The binder covered a surface of mitochondrial glutaredoxin-related protein 5 formed by several helices and the loops beside them, where aromatic and aliphatic side chains lay among polar and charged ones. All structures and binding effects described here, however plausible, were computed and not measured.

Target sequence: SGSAEQLDALVKKDKVVVFLKGTPEQPQCGFSNAVVQILRLHGVRDYAAYNVLDDPQLRQGIKDYSNWPTIPQVYLDGEFVGGCDILLQMHQNGDLVEELKKLGIRSALLDEKKDQDSK

Starting sequence of the 73-residue helical minibinder: MKDLDELAEFFTIEDLEEEFESLMPYIAENADDDGESRKIYEEARELFREALKKGNIIKLLEVLIDIIDKIKD

Predicted complex (target, then binder):
Amino acid sequence: SGSAEQLDALVKKDKVVVFLKGTPEQPQCGFSNAVVQILRLHGVRDYAAYNVLDDPQLRQGIKDYSNWPTIPQVYLDGEFVGGCDILLQMHQNGDLVEELKKLGIRSALLDEKKDQDSK
Amino acid sequence: MKDLDELAEFFTIEDLEEEFESLMPYIAENADDDGESRKIYEEARELFREALKKGNIIKLLEVLIDIIDKIKD
């Protein structure tokens, strides 16, 4: 679970893969919580999530793999996108909707806005 | 920064300290030899320490985001 070959396979297995401190149900830091909340707003619920607090080799391995020193880390279609601040920027400027669309994932924000007929 | 205000409720001082401690060795390890990266490192440490003394989560977040933006350059 810590080798570059294993991690490469892991991040490419699912369209959306995240490495968190904690779980999507109980994030253990504010940065990981923000990632989970952003994905929830877009209706992305079936992403792969890995709790690095349970696996110290995974925690260090994914930092070495991405050459980025912090958790959370977000991968889209096997490509490291960034952590919390990048995902937040993408959410705010509409880029996340477009990136999800490229993956064949329709953001729930598009459906809710269009079909919203009550306040 | 308004977006930072909305995020502040998700963070503890411990979260922010851990993030800072993770970033600083990365900056030092990737520093160029003309001292610019070292100045960034030392300035960031001072600003972070000052915000810690006040317990100012928003200021701590601002320091961290500025560091991350500078690393990305």

Each mutant was compared with the parent sequence, meaning the best design up to that point. Edits always refer to the binder.

The first mutant combined D15V in helix 2 with I68N in helix 4. Neither original residue had assignable contacts, because the starting design could not be placed reliably on the target. The predicted consequence was impaired binding. The mutant also lacked a dependable placement, so contacts offered no explanation, and both edits were dropped.

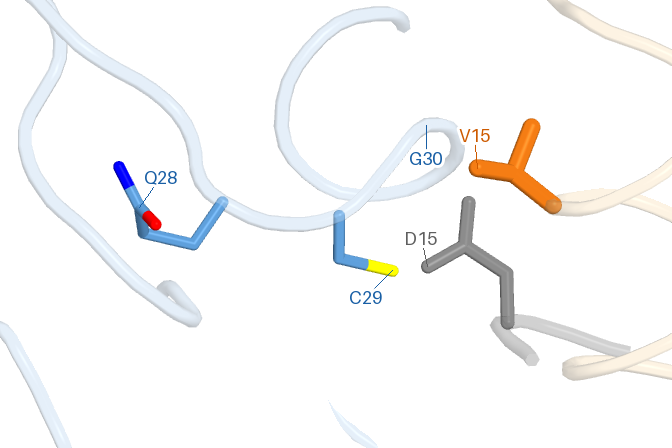
Binder edit D15V near target Q28, C29 and G30, with the old side chain in gray, the new one in orange and target residues in blue. Throughout, dashed lines are the polar contacts of just the one model drawn; the text counts only contacts that most of the models share.

E19L in helix 2 was paired with I68Y, again at positions with no known partners. These edits decreased the predicted affinity. The binding mode remained uncertain, leaving no structural reason for the decline, and the starting design was kept.

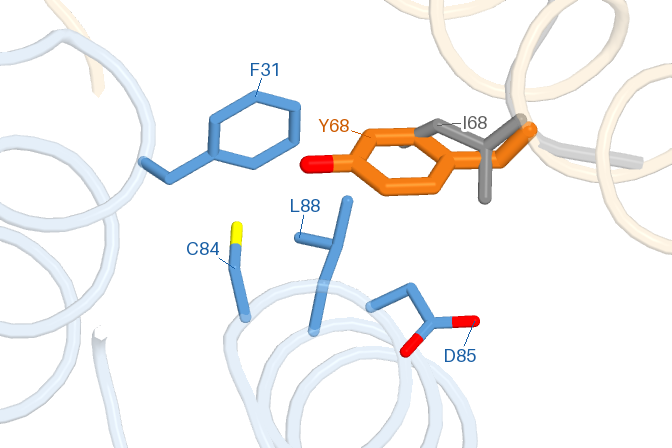
I68Y with target F31, C84, D85 and L88, the old binder laid onto the new pose.

F10L in helix 1 and I65W in helix 4 replaced two hydrophobic residues whose contacts were likewise undefined. With these edits, the target was predicted to be held more tightly. A well-defined complex emerged, in which binder L10 rested against target N33 and A34, and binder W65 against target D85 and L88. Leucine may have fitted the helix surface better while the broad indole ring covered a second patch, although their contributions could not be separated. This mutant became the parent sequence.

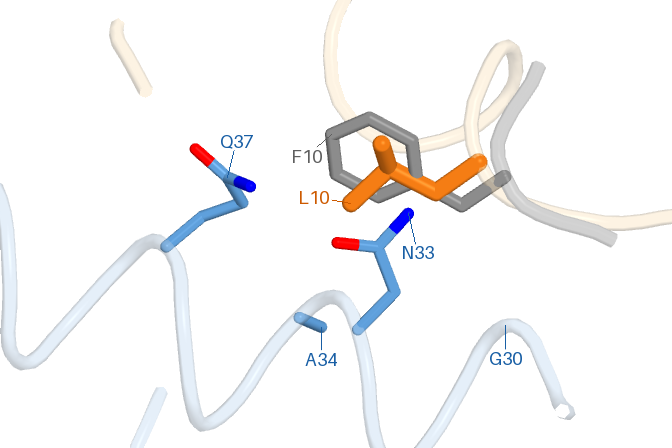
F10L with target G30, N33, A34 and Q37.

K2M altered an N-terminal loop residue with no consistent target contact, and K72R altered a helix 4 lysine that lay against target W68. The pair helped binding in the prediction. Binder M2 reached target Q37 and L41, while binder R72 formed a salt bridge with target D85 and touched target I86. A flexible nonpolar chain probably suited the first site and a far-reaching guanidinium group the second. Both edits were carried forward.

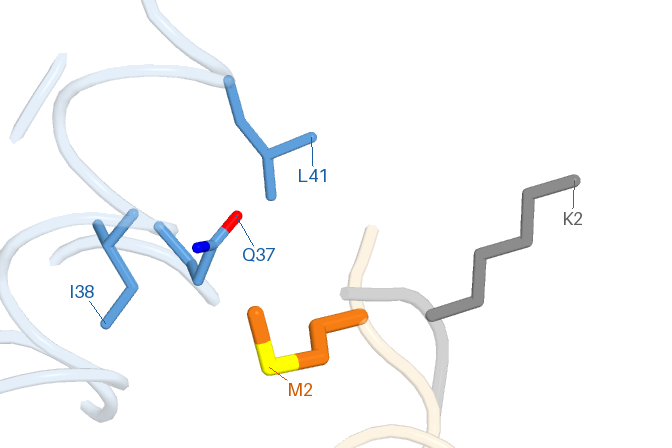
K2M with target Q37, I38 and L41.

L10V shortened the leucine contacting target N33, A34 and Q37, and E19R reversed the charge of a glutamate lying against target F31 and T70. The predicted change in binding was a large decrease. The mutant could no longer be positioned with confidence. Valine may have fallen short of the target helix, or arginine may have been hard to accommodate beside the aromatic ring. The parent sequence was retained.

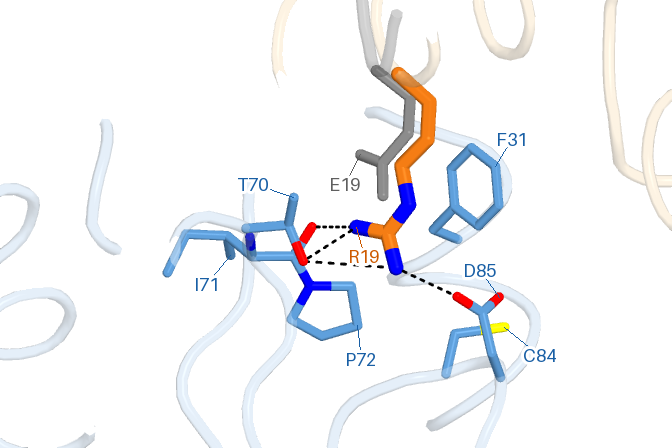
E19R with target F31, T70, I71, P72, C84 and D85.

L10Q placed a polar amide at the same contact with target N33, A34 and Q37. It was accompanied by Y26R, replacing a helix 2 tyrosine that hydrogen-bonded to the backbone of target N67 and leaned on target P69. Severe impairment of binding was predicted. No reliable complex remained, plausibly because both edits exchanged nonpolar surface for groups that prefer water. Neither was kept.

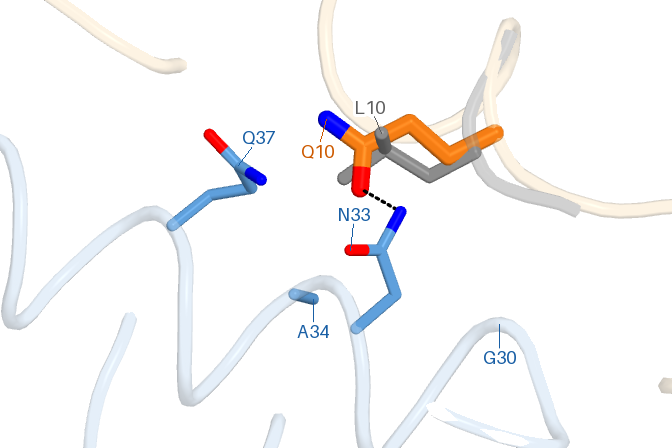
L10Q with target G30, N33, A34 and Q37.

F11Q removed a loop phenylalanine that covered target G30 and F31, and L64A trimmed a helix 4 leucine that only grazed target F31. Together they sharply decreased the predicted affinity. The binder's placement became uncertain, and the mutant was discarded. A polar group beside target F31 may have been unfavorable, or the smaller alanine may have loosened the binder's own core.

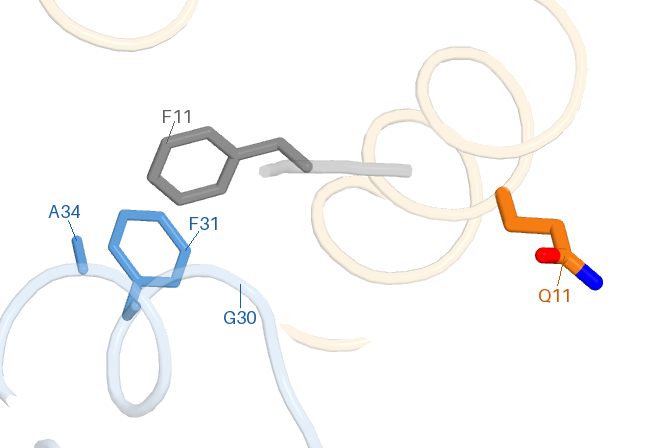
F11Q with target G30, F31 and A34, the mutant laid onto the pose of the parent sequence.

D15L replaced an aspartate that contacted target C29 and hydrogen-bonded to the backbone of target G30, while I68F enlarged a residue adjoining target W68. With these edits, the target was expected to be held far more weakly. The model gave no trustworthy arrangement. Leucine could not accept the backbone hydrogen bond, and the rigid phenyl ring may also have crowded its surroundings. The parent sequence stood.

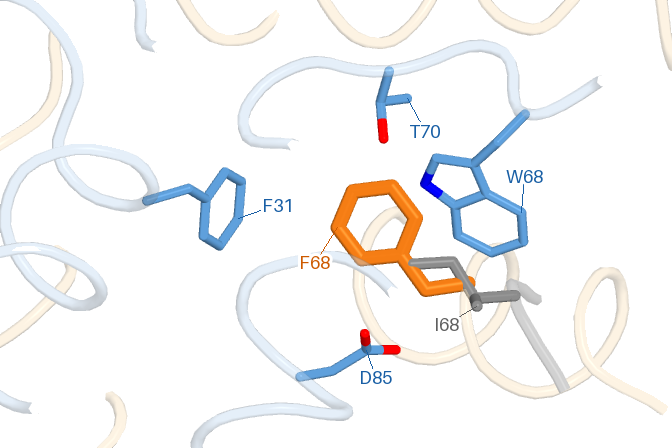
I68F with target F31, W68, T70 and D85.

E18W and E19I replaced adjacent glutamates, the first in marginal contact with target K21 and the second against target F31 and T70. The combination strongly hindered predicted binding. It left no well-defined complex and was dropped. Tryptophan put bulk in place of an acid near a lysine, and isoleucine's branching close to the backbone may have fitted poorly, but neither effect was isolated.

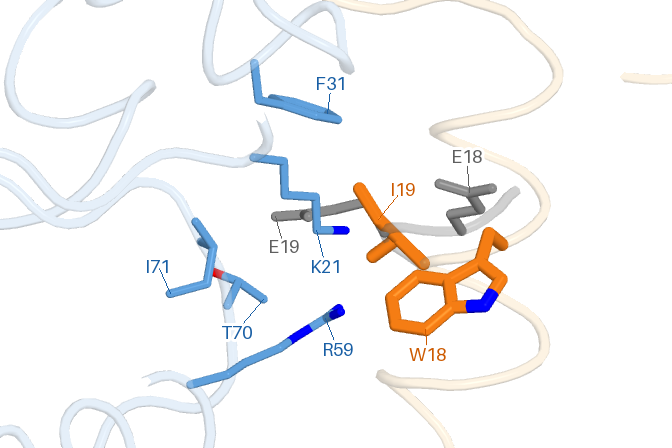
E19I and E18W with target K21, F31, R59, T70 and I71, the mutant laid onto the pose of the parent sequence.

D15L and Y26R were next combined, replacing the aspartate at target C29 and G30 and the tyrosine at target N67 and P69. The computed effect on binding was a steep decrease. The binder again had no dependable placement, perhaps because contacts with two separate target loops were disturbed at once. The parent sequence was unchanged.

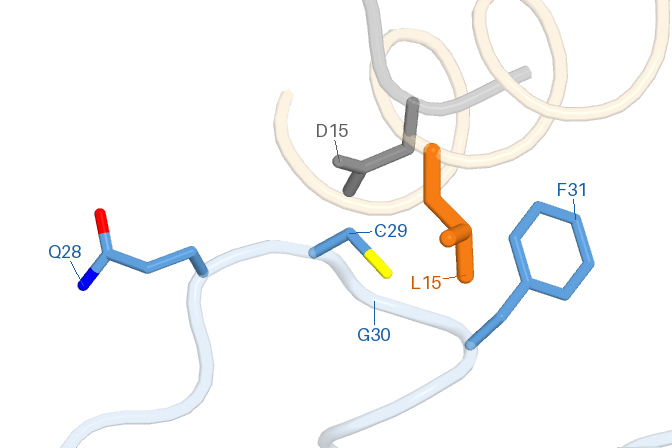
D15L with target Q28, C29, G30 and F31, the mutant laid onto the pose of the parent sequence.

D15E lengthened the acid bonded to the backbone of target G30 by one methylene, and E18N neutralized the glutamate at the edge of target K21. What followed was a large predicted impairment. The complex could not be modelled confidently, and both edits were set aside. Since the charge at binder position 15 was preserved, aspartate's exact reach may have mattered, although lost attraction to target K21 was another possible cause.

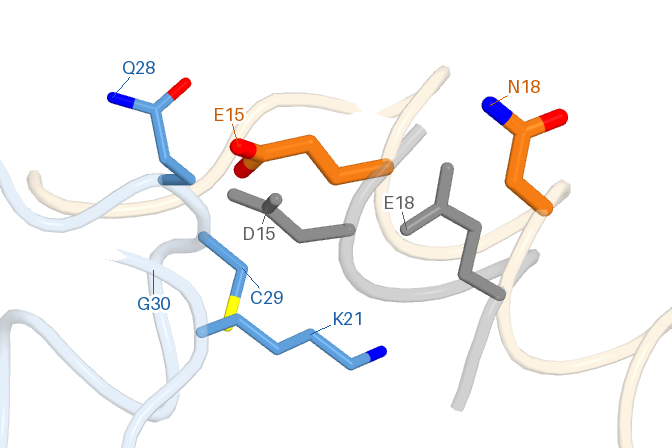
D15E and E18N with target K21, Q28, C29 and G30.

F11D put an acid in place of the ring covering target G30 and F31, and Y26F removed the hydroxyl from the tyrosine that bonded to the backbone of target N67 and contacted target P69. These edits greatly decreased the predicted affinity. No secure placement was found, and the mutant was dropped. Either a charge beside target F31 or the missing hydrogen bond could have been responsible.

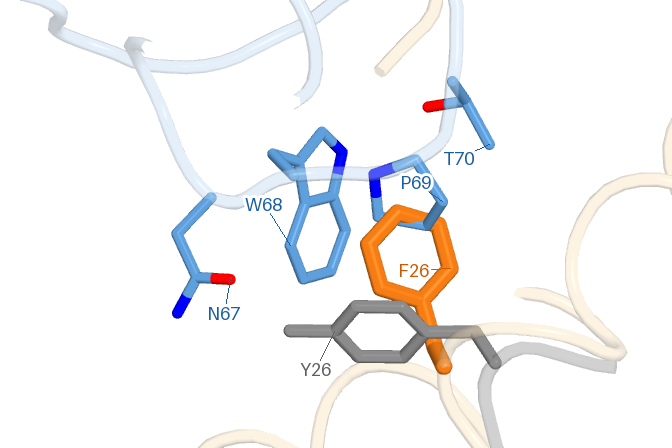
Y26F with target N67, W68, P69 and T70, the mutant laid onto the pose of the parent sequence.

Y26F was then paired with F11A, changing the same residues at target N67 and P69 and at target G30 and F31. With this pair, the target was predicted to be held more tightly. Binder A11 just brushed target G30, binder F26 lay along target N67, W68 and P69, and binder M2 gained contacts with target A34, I38 and L88. Only position 11 differed from the preceding mutant, which implicated the aspartate in that loss and showed that neither the position 11 ring nor the position 26 hydroxyl was essential. A small nonpolar residue may have let the binder settle differently, though the gain could not be assigned to either edit alone. Both entered the parent sequence.

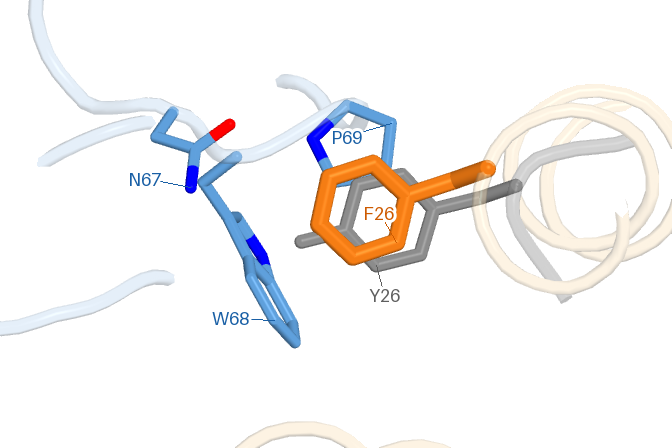
Y26F with target N67, W68 and P69.

M2L altered the methionine spanning target A34, Q37, I38 and L88, and D69S removed a helix 4 acid close to the like-charged target D85. The pair hindered binding in the prediction. Binder L2 kept only target A34 and L88, and binder S69 had no consistent partner. Methionine's longer reach may have been worth more than any relief from charge repulsion. Neither edit was retained.

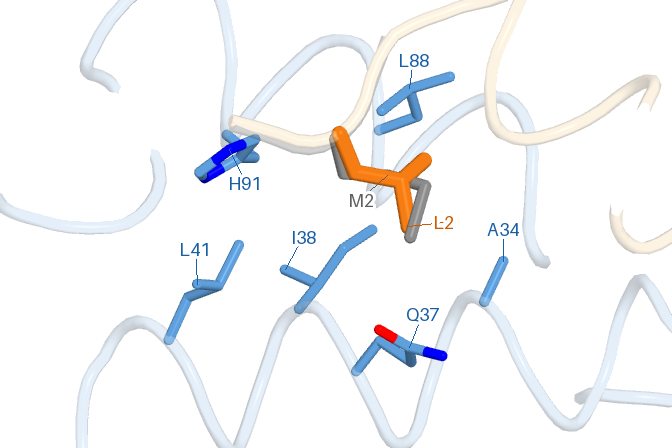
M2L with target A34, Q37, I38, L41, L88 and H91.

L61M changed a helix 4 leucine resting on target F31, and W65N replaced the tryptophan lying across target D85 and L88. The predicted change in binding was a large decrease. Binder M61 made no lasting contact, and binder N65 scarcely reached target D85. Binder M2 gained a backbone hydrogen bond to target Q92 but lost target A34, and the salt bridge from binder R72 to target D85 disappeared. Reduced nonpolar coverage probably shifted the wider interface, and the mutant was discarded.

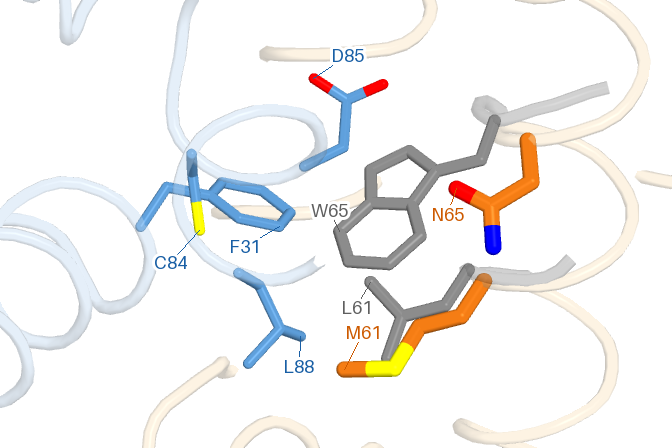
W65N and L61M with target F31, C84, D85 and L88.

E19M, made alone, replaced the glutamate against target F31 and T70. The predicted result was enhanced binding. Binder M19 kept both partners, binder W65 lost target L88 and gained target F31, and binder I68 added target D85. Methionine probably offered similar reach without the cost of burying a charge. Leucine and isoleucine had appeared here only in less favorable double mutants, so the benefit could not be extended to hydrophobic residues generally. E19M was carried forward.

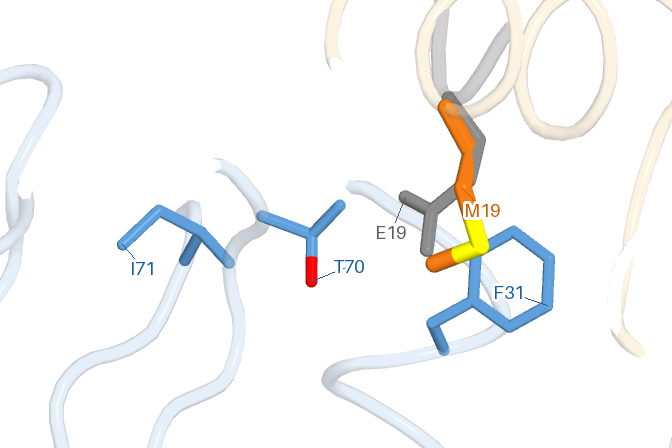
E19M with target F31, T70 and I71.

S22D and P25G changed two helix 2 residues, a serine in light contact with target K63, P69 and T70 and a proline with no regular target partner. These edits increased the predicted affinity. Binder D22 formed a salt bridge with target R59 and rested against target P69, while binder G25 made no stable contact and binder F26 lost target W68. The new charge pair was a plausible cause, although removing the proline may also have relaxed the helix. Both edits were kept.

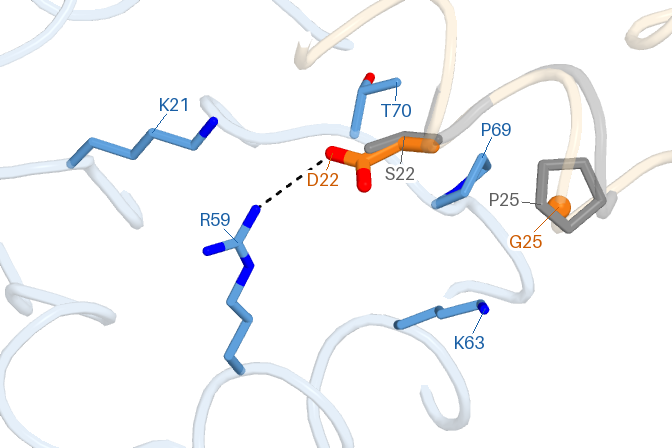
S22D and P25G with target K21, R59, K63, P69 and T70.

The best design overall thus carried K2M, F10L, F11A, E19M, S22D, P25G, Y26F, I65W and K72R. It had a confidently modelled interface and was predicted to bind far better than the starting design.

Final sequence: MMDLDELAELATIEDLEEMFEDLMGFIAENADDDGESRKIYEEARELFREALKKGNIIKLLEVLWDIIDKIRD

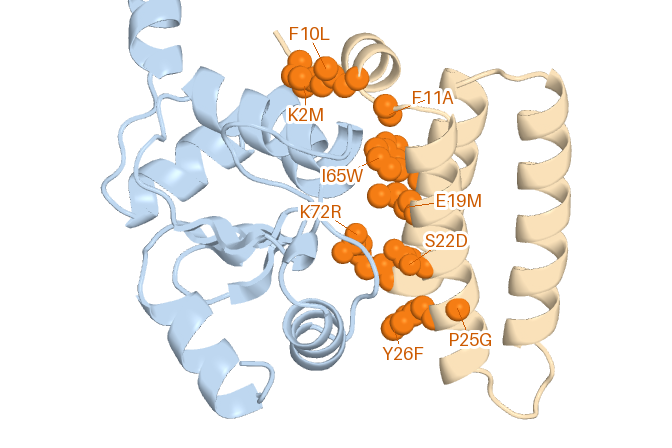
The whole final complex, with the target in pale blue, the binder in pale orange and side chains that differ from the start as orange spheres.

Taken together, the predictions favored a nonpolar center around target F31, supplied by binder L7, L16, M19, L61 and W65, with the flexible, uncharged methionine preferred to glutamate at position 19. On the flanks they favored a long methionine at binder position 2 against target A34, Q37, I38 and L88, and leucine at position 10 against target N33 and A34. An aromatic ring at binder position 26 suited target N67 and P69, while isoleucines at positions 68 and 71 covered target W68.

Around this center, the favored design matched the target's polar groups. Binder D15 hydrogen-bonded to the backbone of target G30, binder E18, D22 and E29 paired with target K21, R59 and K63, respectively, and binder R72 paired with target D85.

The predictions disfavored aspartate at binder position 11, where alanine was accommodated. They also ran against mutants that replaced binder D15, L10 or I68, shortened M2, shrank W65, removed the acid at position 18, or placed arginine at position 19 or 26. Because these edits were all tested in pairs, the individual cautions remained tentative.